The target is an HTH HARE-type domain-containing protein from a marine sediment metagenome, possibly just one domain of it: MPEEIKEQIYEFLKKNKNKDFSIIKLRNELEELGMKSCYQTILKWAAILSAEPNNNIETKDYGSIKIISYVGGD

The starting binder is an antibody Fv: VH: QVHLVQSGSELKKPGASVKVSCKASGYTSKYFNAKWVRQAPGQGLEWMGWIKAKAGKIAYAQGFTGRFVFSLDTSVDTAFLEISSLKTEDTGIYYCATHYEVPKPSNPDELELLEVWGRGTLVTVSS VL: QSVLTQPPSASGTPGQSVNISCSGSSSNIGSHPVYWYQQLPGTAPKLLIYRNNKRPSGVPDRFSGSKSDTSASLAISGLRSEDEADYYCATFDSSILTFLFGGGTKLTVL

Predicted starting complex, target first:
Amino acid sequence: MPEEIKEQIYEFLKKNKNKDFSIIKLRNELEELGMKSCYQTILKWAAILSAEPNNNIETKDYGSIKIISYVGGD
Amino acid sequence: QVHLVQSGSELKKPGASVKVSCKASGYTSKYFNAKWVRQAPGQGLEWMGWIKAKAGKIAYAQGFTGRFVFSLDTSVDTAFLEISSLKTEDTGIYYCATHYEVPKPSNPDELELLEVWGRGTLVTVSS
Amino acid sequence: QSVLTQPPSASGTPGQSVNISCSGSSSNIGSHPVYWYQQLPGTAPKLLIYRNNKRPSGVPDRFSGSKSDTSASLAISGLRSEDEADYYCATFDSSILTFLFGGGTKLTVL
């Protein structure tokens, strides 16, 4: 289950490349796809995905709000 | 089609510094991200860390948090590794690598991951 | 000692199959995608398998990857003499927050 949720976050962000998501917005989008997970779990996997070298996931801080995106070419 | 060209071999004395470059050619993504790997003579691969261009974030593996500095010049798609206060134990081949996405040949609507490595830069640190 | 444990060597005969194992834990292989690299003598590493079981274009389908629980395996079928190389597994470890390589396996084709 943990790797499944992490991979689903990755694939969702990749399908929506260059679009910014707050953690709350990301959770809501995943829930609409049938993937229920709490905020802290989404936040944890988002942080881990952005720390990994072999993906295009990046985070950006706007004060207290953290935005995550898959950063690709046009 | 993407190639990474690394700078040439370096022979240095202990205490000196070295700056290895890694230039991407044919790279078409908006942001060039670089990964660094060391291989001491006769040894396995050792992960050093990465630099990601959009937010300027850097991660160093344990053991590489002091004398090792990654940087990017995005205007010329070039990554740099600088090593200060060189030790003889720093002798090895330093590889840069990156990944990029291309359309799959069998299904152009899907993207596949390709990874390209530079040929490595030998840094020899000897008295 | 490597966090990802590989046998130091493996061997096979031309035309046969070999599996190279990679043992880890829940904080690495159990939670994160596994990658496999081939390093031919005197050359840079080359990505063979990404995200557990995917092959980049140009990698023959006789190379395959799999994982179960906290272990991963690289399978090479139809062994050829040019497969003689070092093979590394790699993945992220969330307990120490780093990517890492296994210790490597020297494959000999007899």

The site centered on the target's Glu52–Asn56 loop, flanked by helices carrying Glu7, Tyr10 and Ile48 and by strands carrying Glu58 and Tyr70. Below, H: and L: mark the antibody's heavy and light chains, each numbered sequentially, and unprefixed residues belong to the target. All structures and binding outcomes were computed, and none was measured.

The first step, L:Pro33→Arg with L:Tyr35→Leu, was predicted to lower affinity. In CDR-L1, the proline had only grazed the target. Arginine formed salt bridges with Glu7 and Glu52 but also came near the positive Lys6, while leucine still rested against Asn54. Charge repulsion, or losing the rigid proline or the aromatic ring, may have outweighed the gains.

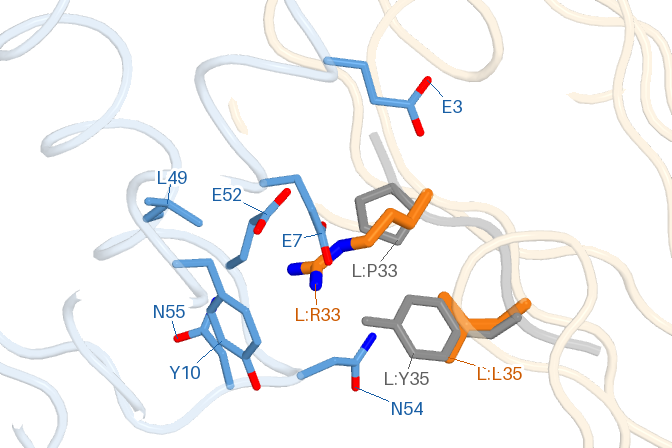
L:Pro33→Arg and L:Tyr35→Leu near Glu7, Glu52 and Asn54, with old side chains gray, new ones orange and target residues blue. In every panel, a dashed line is a polar contact in that particular model; the text counts only contacts that most of the models share.

For H:Lys35→Gln with H:His99→Phe, the computed effect on binding was unfavorable. Glutamine kept the lysine's hydrogen bond to Asn54 and added one to the Pro53 backbone. In CDR-H3, however, histidine had bonded to Asn56 and the Asn55 backbone, whereas phenylalanine could only lie against Asn54. This asparagine-rich loop plausibly needs a polar partner.

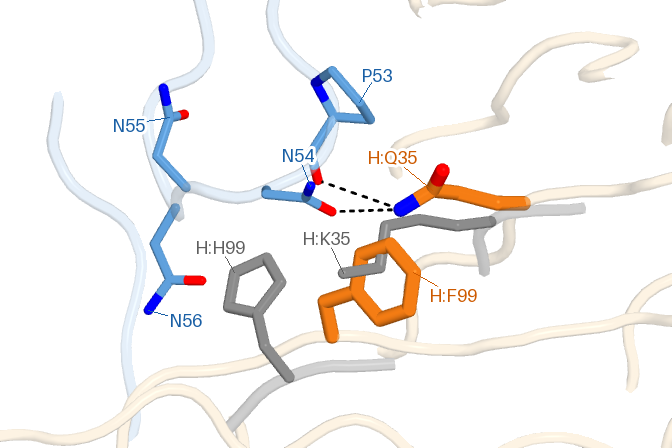
H:His99→Phe and H:Lys35→Gln beside Pro53, Asn54, Asn55 and Asn56.

The binder with H:Lys57→Arg and L:Arg51→Trp was a weaker predicted hit than the parent sequence, the best design so far. The new arginine kept the hydrogen bond to Thr59 and also reached Ser50. In CDR-L2, tryptophan still leaned on Tyr10 but gave up the salt bridge to Glu7, a likely cost on this acidic stretch of helix.

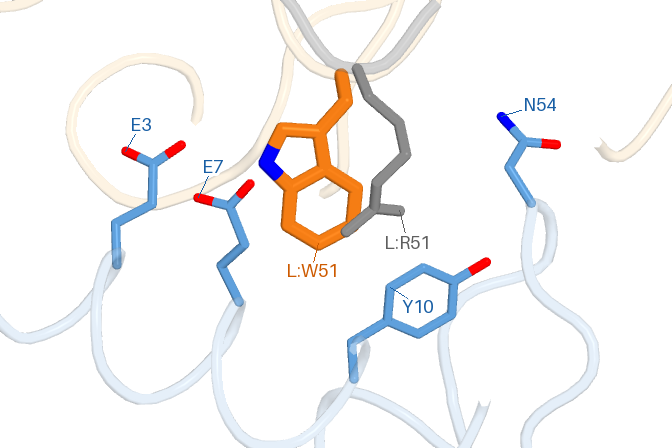
L:Arg51→Trp near Glu3, Glu7 and Tyr10.

With L:Ser31→Pro and L:Phe92→Pro applied, modelled binding was greatly reduced. L:31 made only glancing contact either way. In CDR-L3, phenylalanine had covered Ile48, Ala51 and Glu52, but proline reached only Glu52. L:His32 also lost its hydrogen bond to Glu52. Besides shrinking the nonpolar contact, the prolines may have distorted their loops.

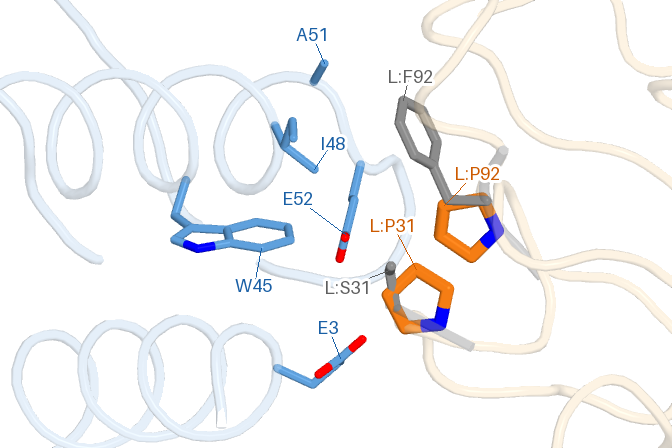
L:Phe92→Pro and L:Ser31→Pro with Glu3, Trp45, Ile48, Ala51 and Glu52.

When L:Phe92→His and L:Phe99→Leu were applied, the predicted hold on the target weakened. Histidine lost touch with Ile48 and Ala51, perhaps being too polar for them. Leucine stayed on Pro53 but no longer reached Asn54, and H:His99 lost its bond to the Asn55 backbone.

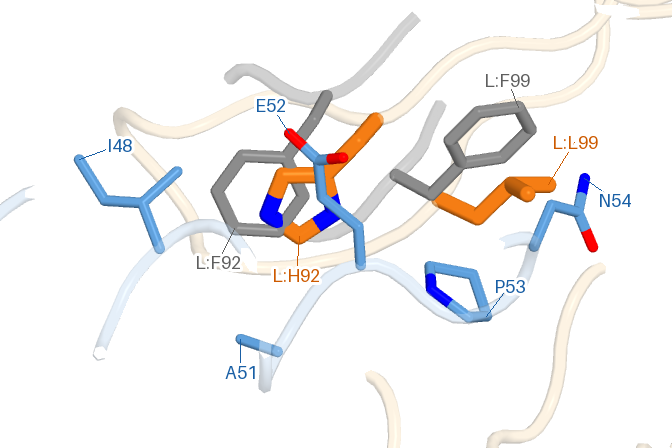
L:Phe92→His and L:Phe99→Leu beside Ile48, Ala51, Pro53 and Asn54.

With L:Gly30→Asn and L:Phe99→Met, the target was expected to be held about equally tightly, so the parent sequence stayed. Asparagine found no lasting partner where glycine had brushed Glu3. Methionine, like leucine, kept Pro53 and let go of Asn54, suggesting that the ring's contact with Asn54 was dispensable.

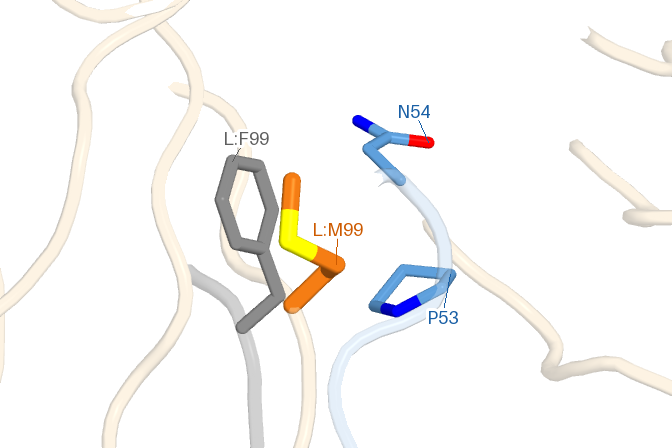
L:Phe99→Met beside Pro53 and Asn54.

The variant with H:Lys54→Arg and H:Glu101→Asp was predicted to enhance affinity. In CDR-H2, lysine had bonded to Glu58 through its backbone and touched Val71. Arginine kept Val71 and used its broad charged tip for a salt bridge to Asp20 and a hydrogen bond to Ser69. In CDR-H3, the shorter aspartate retained Tyr70 and added a hydrogen bond to Asn56. Either could have helped, and both were carried forward.

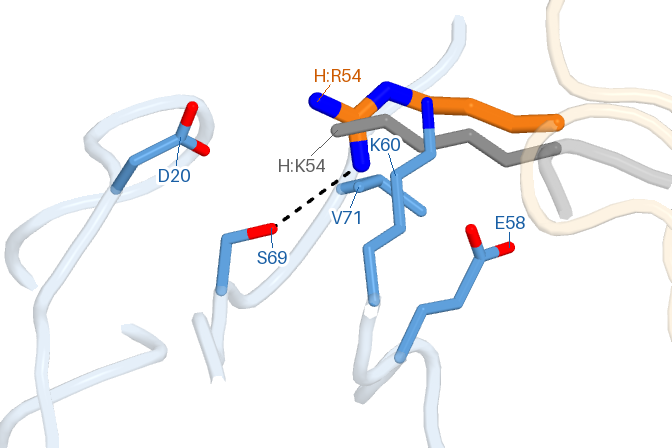
H:Lys54→Arg among Asp20, Glu58, Ser69 and Val71.

For H:Asn33→Gln with H:Lys52→Arg, the computed verdict was favorable. Asparagine had only skimmed Glu58, whereas the longer glutamine hydrogen-bonded to the Pro53 backbone. Arginine kept lysine's bond to the Ile57 backbone but lost Ser50 and Glu58. Elsewhere, L:Arg51 gained a bond to Asn55 and H:Trp50 released Ala51. The new bonds to the central loop may have tipped the balance, and the pair joined the parent sequence.

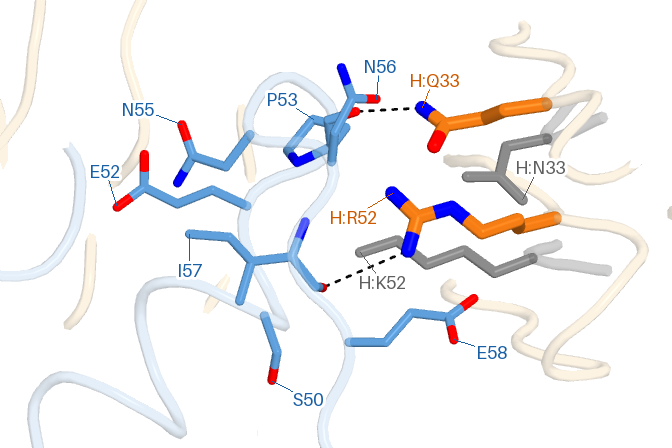
H:Lys52→Arg and H:Asn33→Gln around Ser50, Pro53, Ile57 and Glu58.

The binder with L:Gly30→Leu and L:Arg51→Phe was a far weaker predicted hit. Leucine, like glycine, merely brushed Glu3. Phenylalanine stayed against Tyr10 but could supply neither the Glu7 salt bridge nor the Asn55 hydrogen bond. Together with the tryptophan result, this suggested that an aromatic ring could not replace arginine here, although replacing the flexible glycine may also have hurt.

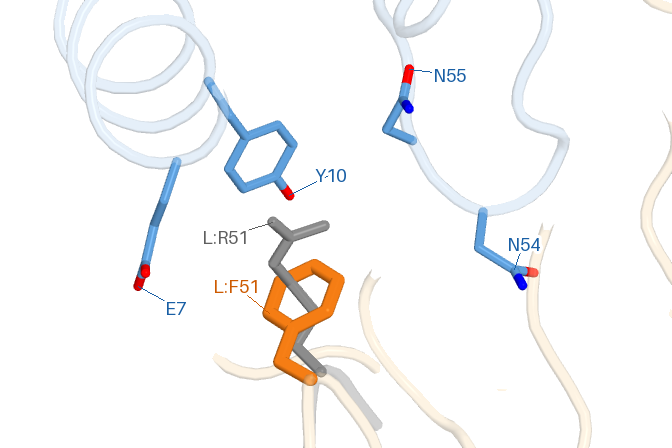
L:Arg51→Phe near Glu7, Tyr10 and Asn55.

With H:Lys35→Thr and L:Phe99→Ser applied, predicted binding fell sharply, and the complex could not be modelled reliably. In the parent sequence, lysine had bonded to Asn54 and phenylalanine had covered Pro53. Shortening both probably left the central loop unsupported.

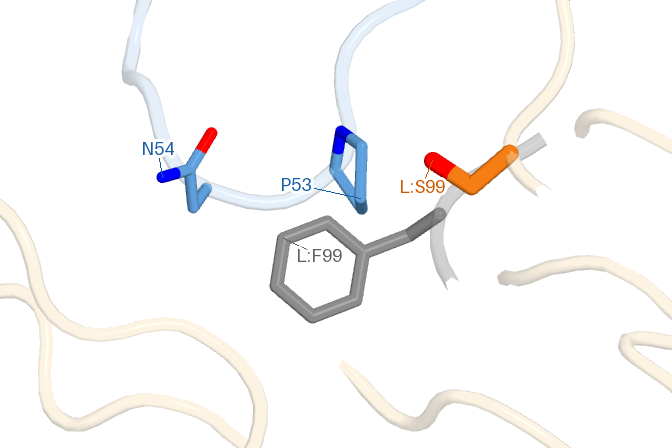
L:Phe99→Ser beside Pro53 and Asn54.

When H:Ala55→Ser and L:Phe92→Leu were applied, modelled binding strengthened. Serine made only light contact with Glu58, Thr59 and Lys60, where alanine had grazed Glu58. Leucine lost Ile48 but, unlike proline or histidine, kept Ala51 as well as Glu52. Farther away, H:Tyr31 gained contacts with Asn18 and Gly73, while H:Arg52 lost its Ile57 bond. The local contacts did not clearly explain the gain, and a small shift in the overall fit may have contributed. Both changes were kept.

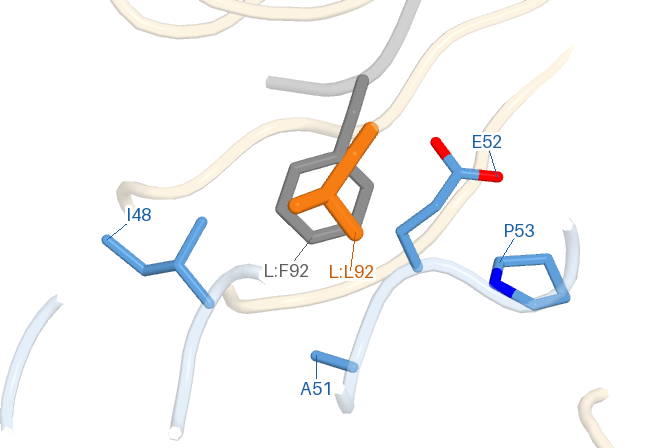
L:Phe92→Leu among Ile48, Ala51, Glu52 and Pro53.

With H:Thr28→Asn and H:Leu114→Arg, the target was expected to be held about as tightly as before. Neither original residue had a steady contact. Asparagine just reached Gly73 and arginine found no partner, so the parent sequence stood.

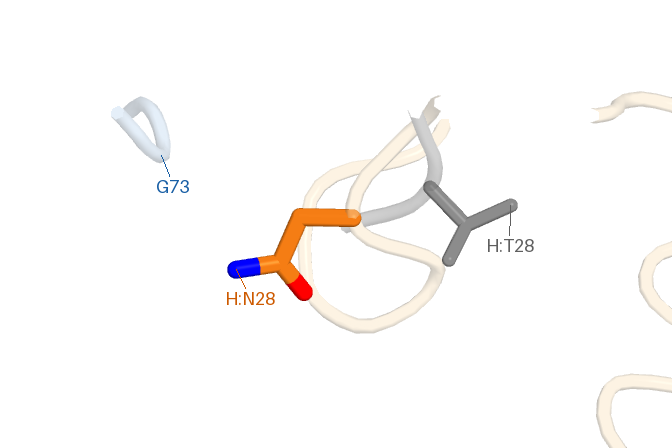
H:Thr28→Asn near Gly73.

The variant with H:Gly56→Asn and L:Ile96→Thr was predicted to preserve affinity and was not adopted. Although these positions lay in CDR-H2 and CDR-L3, neither engaged the target consistently before or after, which probably explains the tolerance.

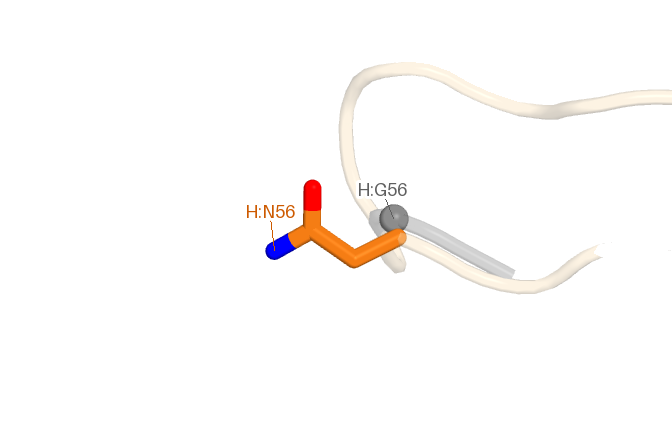
H:Gly56→Asn, with no target residue close enough to draw.

For H:Tyr27→Leu with H:Arg54→His, the computed effect was neutral, leaving the parent sequence in place. Leucine lost only tyrosine's faint contact with Gly73. Histidine gave up arginine's salt bridges, by then to Asp20 and Glu58, along with Val71, and settled against Lys60. H:His99 gained a bond to the Pro53 backbone. The salt bridges therefore seemed less essential than they looked.

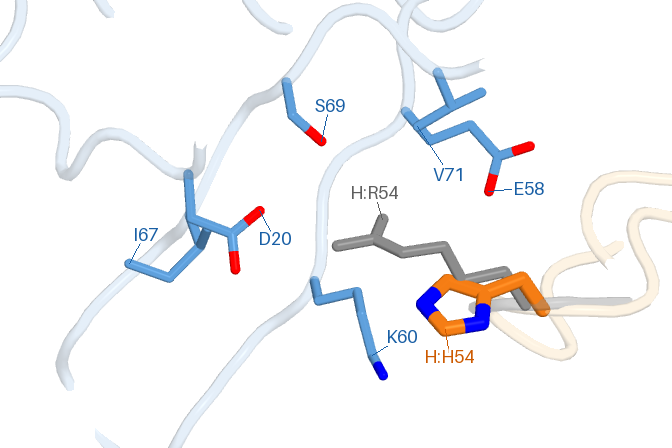
H:Arg54→His among Asp20, Glu58, Lys60 and Val71.

The binder with L:Tyr35→Asn and L:Phe99→Met was a much weaker predicted hit, with no dependable model of the complex. Tyrosine had lain against Glu52 and Asn54, and phenylalanine against Glu52 and Pro53. Methionine had been tolerated in an earlier parent sequence, so suspicion fell on losing the tyrosine, or on removing both rings at once.

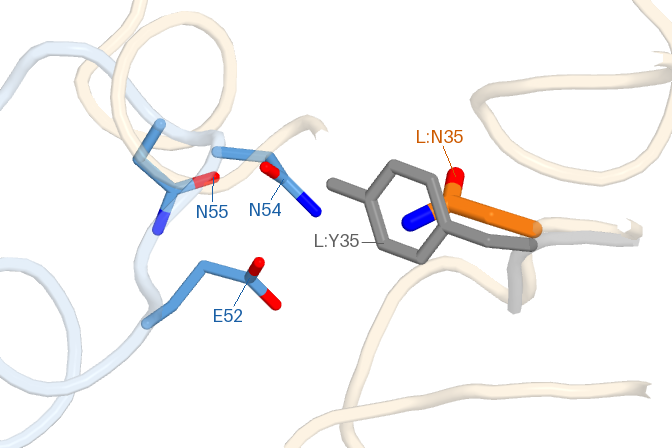
L:Tyr35→Asn laid onto the parent sequence's pose, near Glu52, Asn54 and Asn55.

With H:Lys35→Arg and L:Ser31→Asn applied, predicted binding was reduced. Arginine kept lysine's contacts with Pro53 and Asn54 and added a bond to the Pro53 backbone. Asparagine kept serine's backbone bond to Lys6 and also leaned on Glu3. These added contacts did not account for the decline.

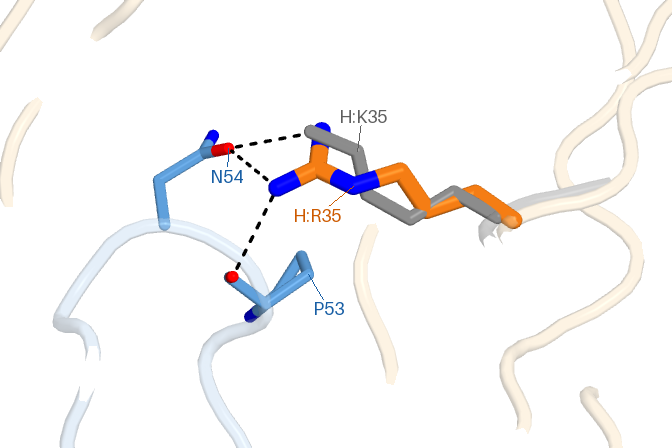
H:Lys35→Arg beside Pro53 and Asn54.

When H:Tyr31→Lys and H:Leu111→Lys were applied, modelled binding stayed about level, and neither change was kept. At H:31, lysine traded tyrosine's contacts with Asn18 and Gly73 for a bond to the Gly72 backbone and a salt bridge to Asp74. At H:111, leucine's contact with Lys14 gave way to a positive charge near Lys17. Gains and losses may have cancelled.

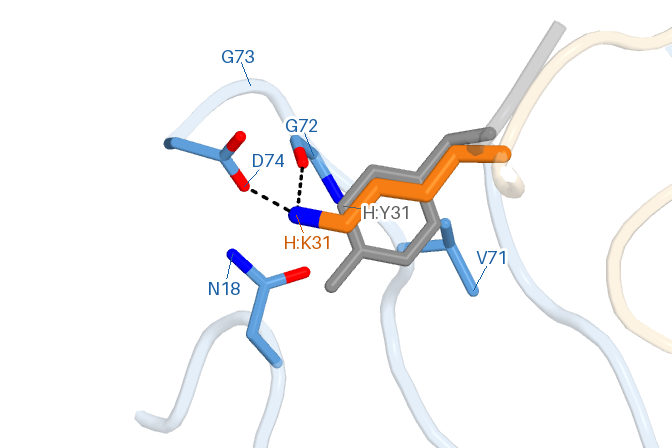
H:Tyr31→Lys near Asn18, Val71, Gly72 and Asp74.

With H:Arg52→Met and L:Phe99→Ala, the target was expected to be held far more weakly, and no trustworthy binding arrangement emerged. Arginine had by then been bonding to the backbone of Ser50 and Glu52, which methionine's side chain cannot mimic. Alanine removed the ring that had covered Glu52 and Pro53. Either loss could have been decisive.

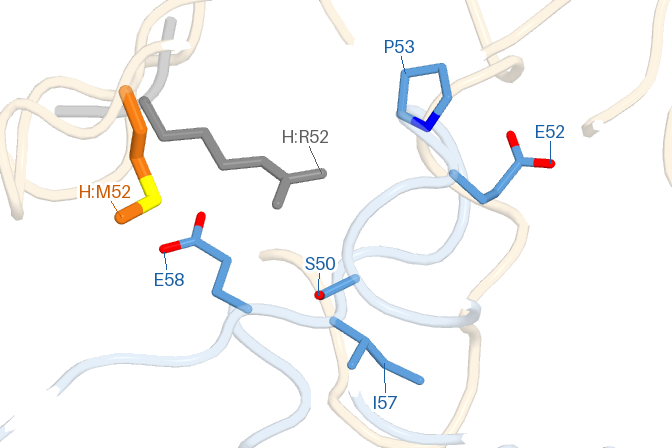
H:Arg52→Met laid onto the parent sequence's pose, near Ser50, Glu52, Ile57 and Glu58.

The best design overall carried H:Asn33→Gln, H:Lys52→Arg, H:Lys54→Arg, H:Ala55→Ser, H:Glu101→Asp and L:Phe92→Leu. It had a confidently modelled interface and was predicted to bind far better than the start: VH: QVHLVQSGSELKKPGASVKVSCKASGYTSKYFQAKWVRQAPGQGLEWMGWIRARSGKIAYAQGFTGRFVFSLDTSVDTAFLEISSLKTEDTGIYYCATHYDVPKPSNPDELELLEVWGRGTLVTVSS VL: QSVLTQPPSASGTPGQSVNISCSGSSSNIGSHPVYWYQQLPGTAPKLLIYRNNKRPSGVPDRFSGSKSDTSASLAISGLRSEDEADYYCATLDSSILTFLFGGGTKLTVL

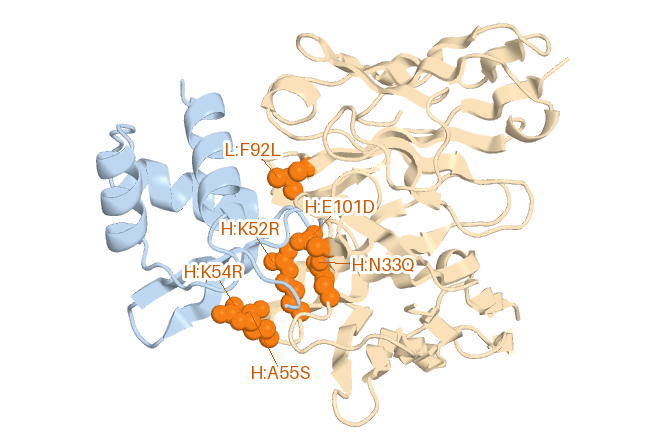
The whole final complex, with the target pale blue, the binder pale orange and side chains that differ from the start as orange spheres.

Because changes came in pairs, the lessons for single positions are inferences. Above all, the predictions favor enclosing the target's Glu52–Asn56 loop. Pro53 sat against H:Trp47, H:Trp50 and L:Phe99, and large nonpolar or aromatic residues appear preferred at L:99 and L:35, with phenylalanine and tyrosine the safest choices. The loop's backbone and asparagines seem to want hydrogen-bonding partners of the right reach: H:Gln33, H:Lys35, H:Arg52, H:His99 and H:Asp101. Every variant that replaced H:Lys35 fared worse.

On the helical side, the predictions favor arginine at L:51, facing Glu7 and Tyr10, and a nonpolar residue such as leucine at L:92, against Ala51. There was more latitude at H:31, H:54 and the peripheral positions. The changes to avoid are small side chains around Pro53 and Asn54, nonpolar replacements for the polar anchors at H:52, H:99 and L:51, and proline or histidine at L:92. Extra salt bridges and hydrogen bonds did not by themselves guarantee better predicted binding.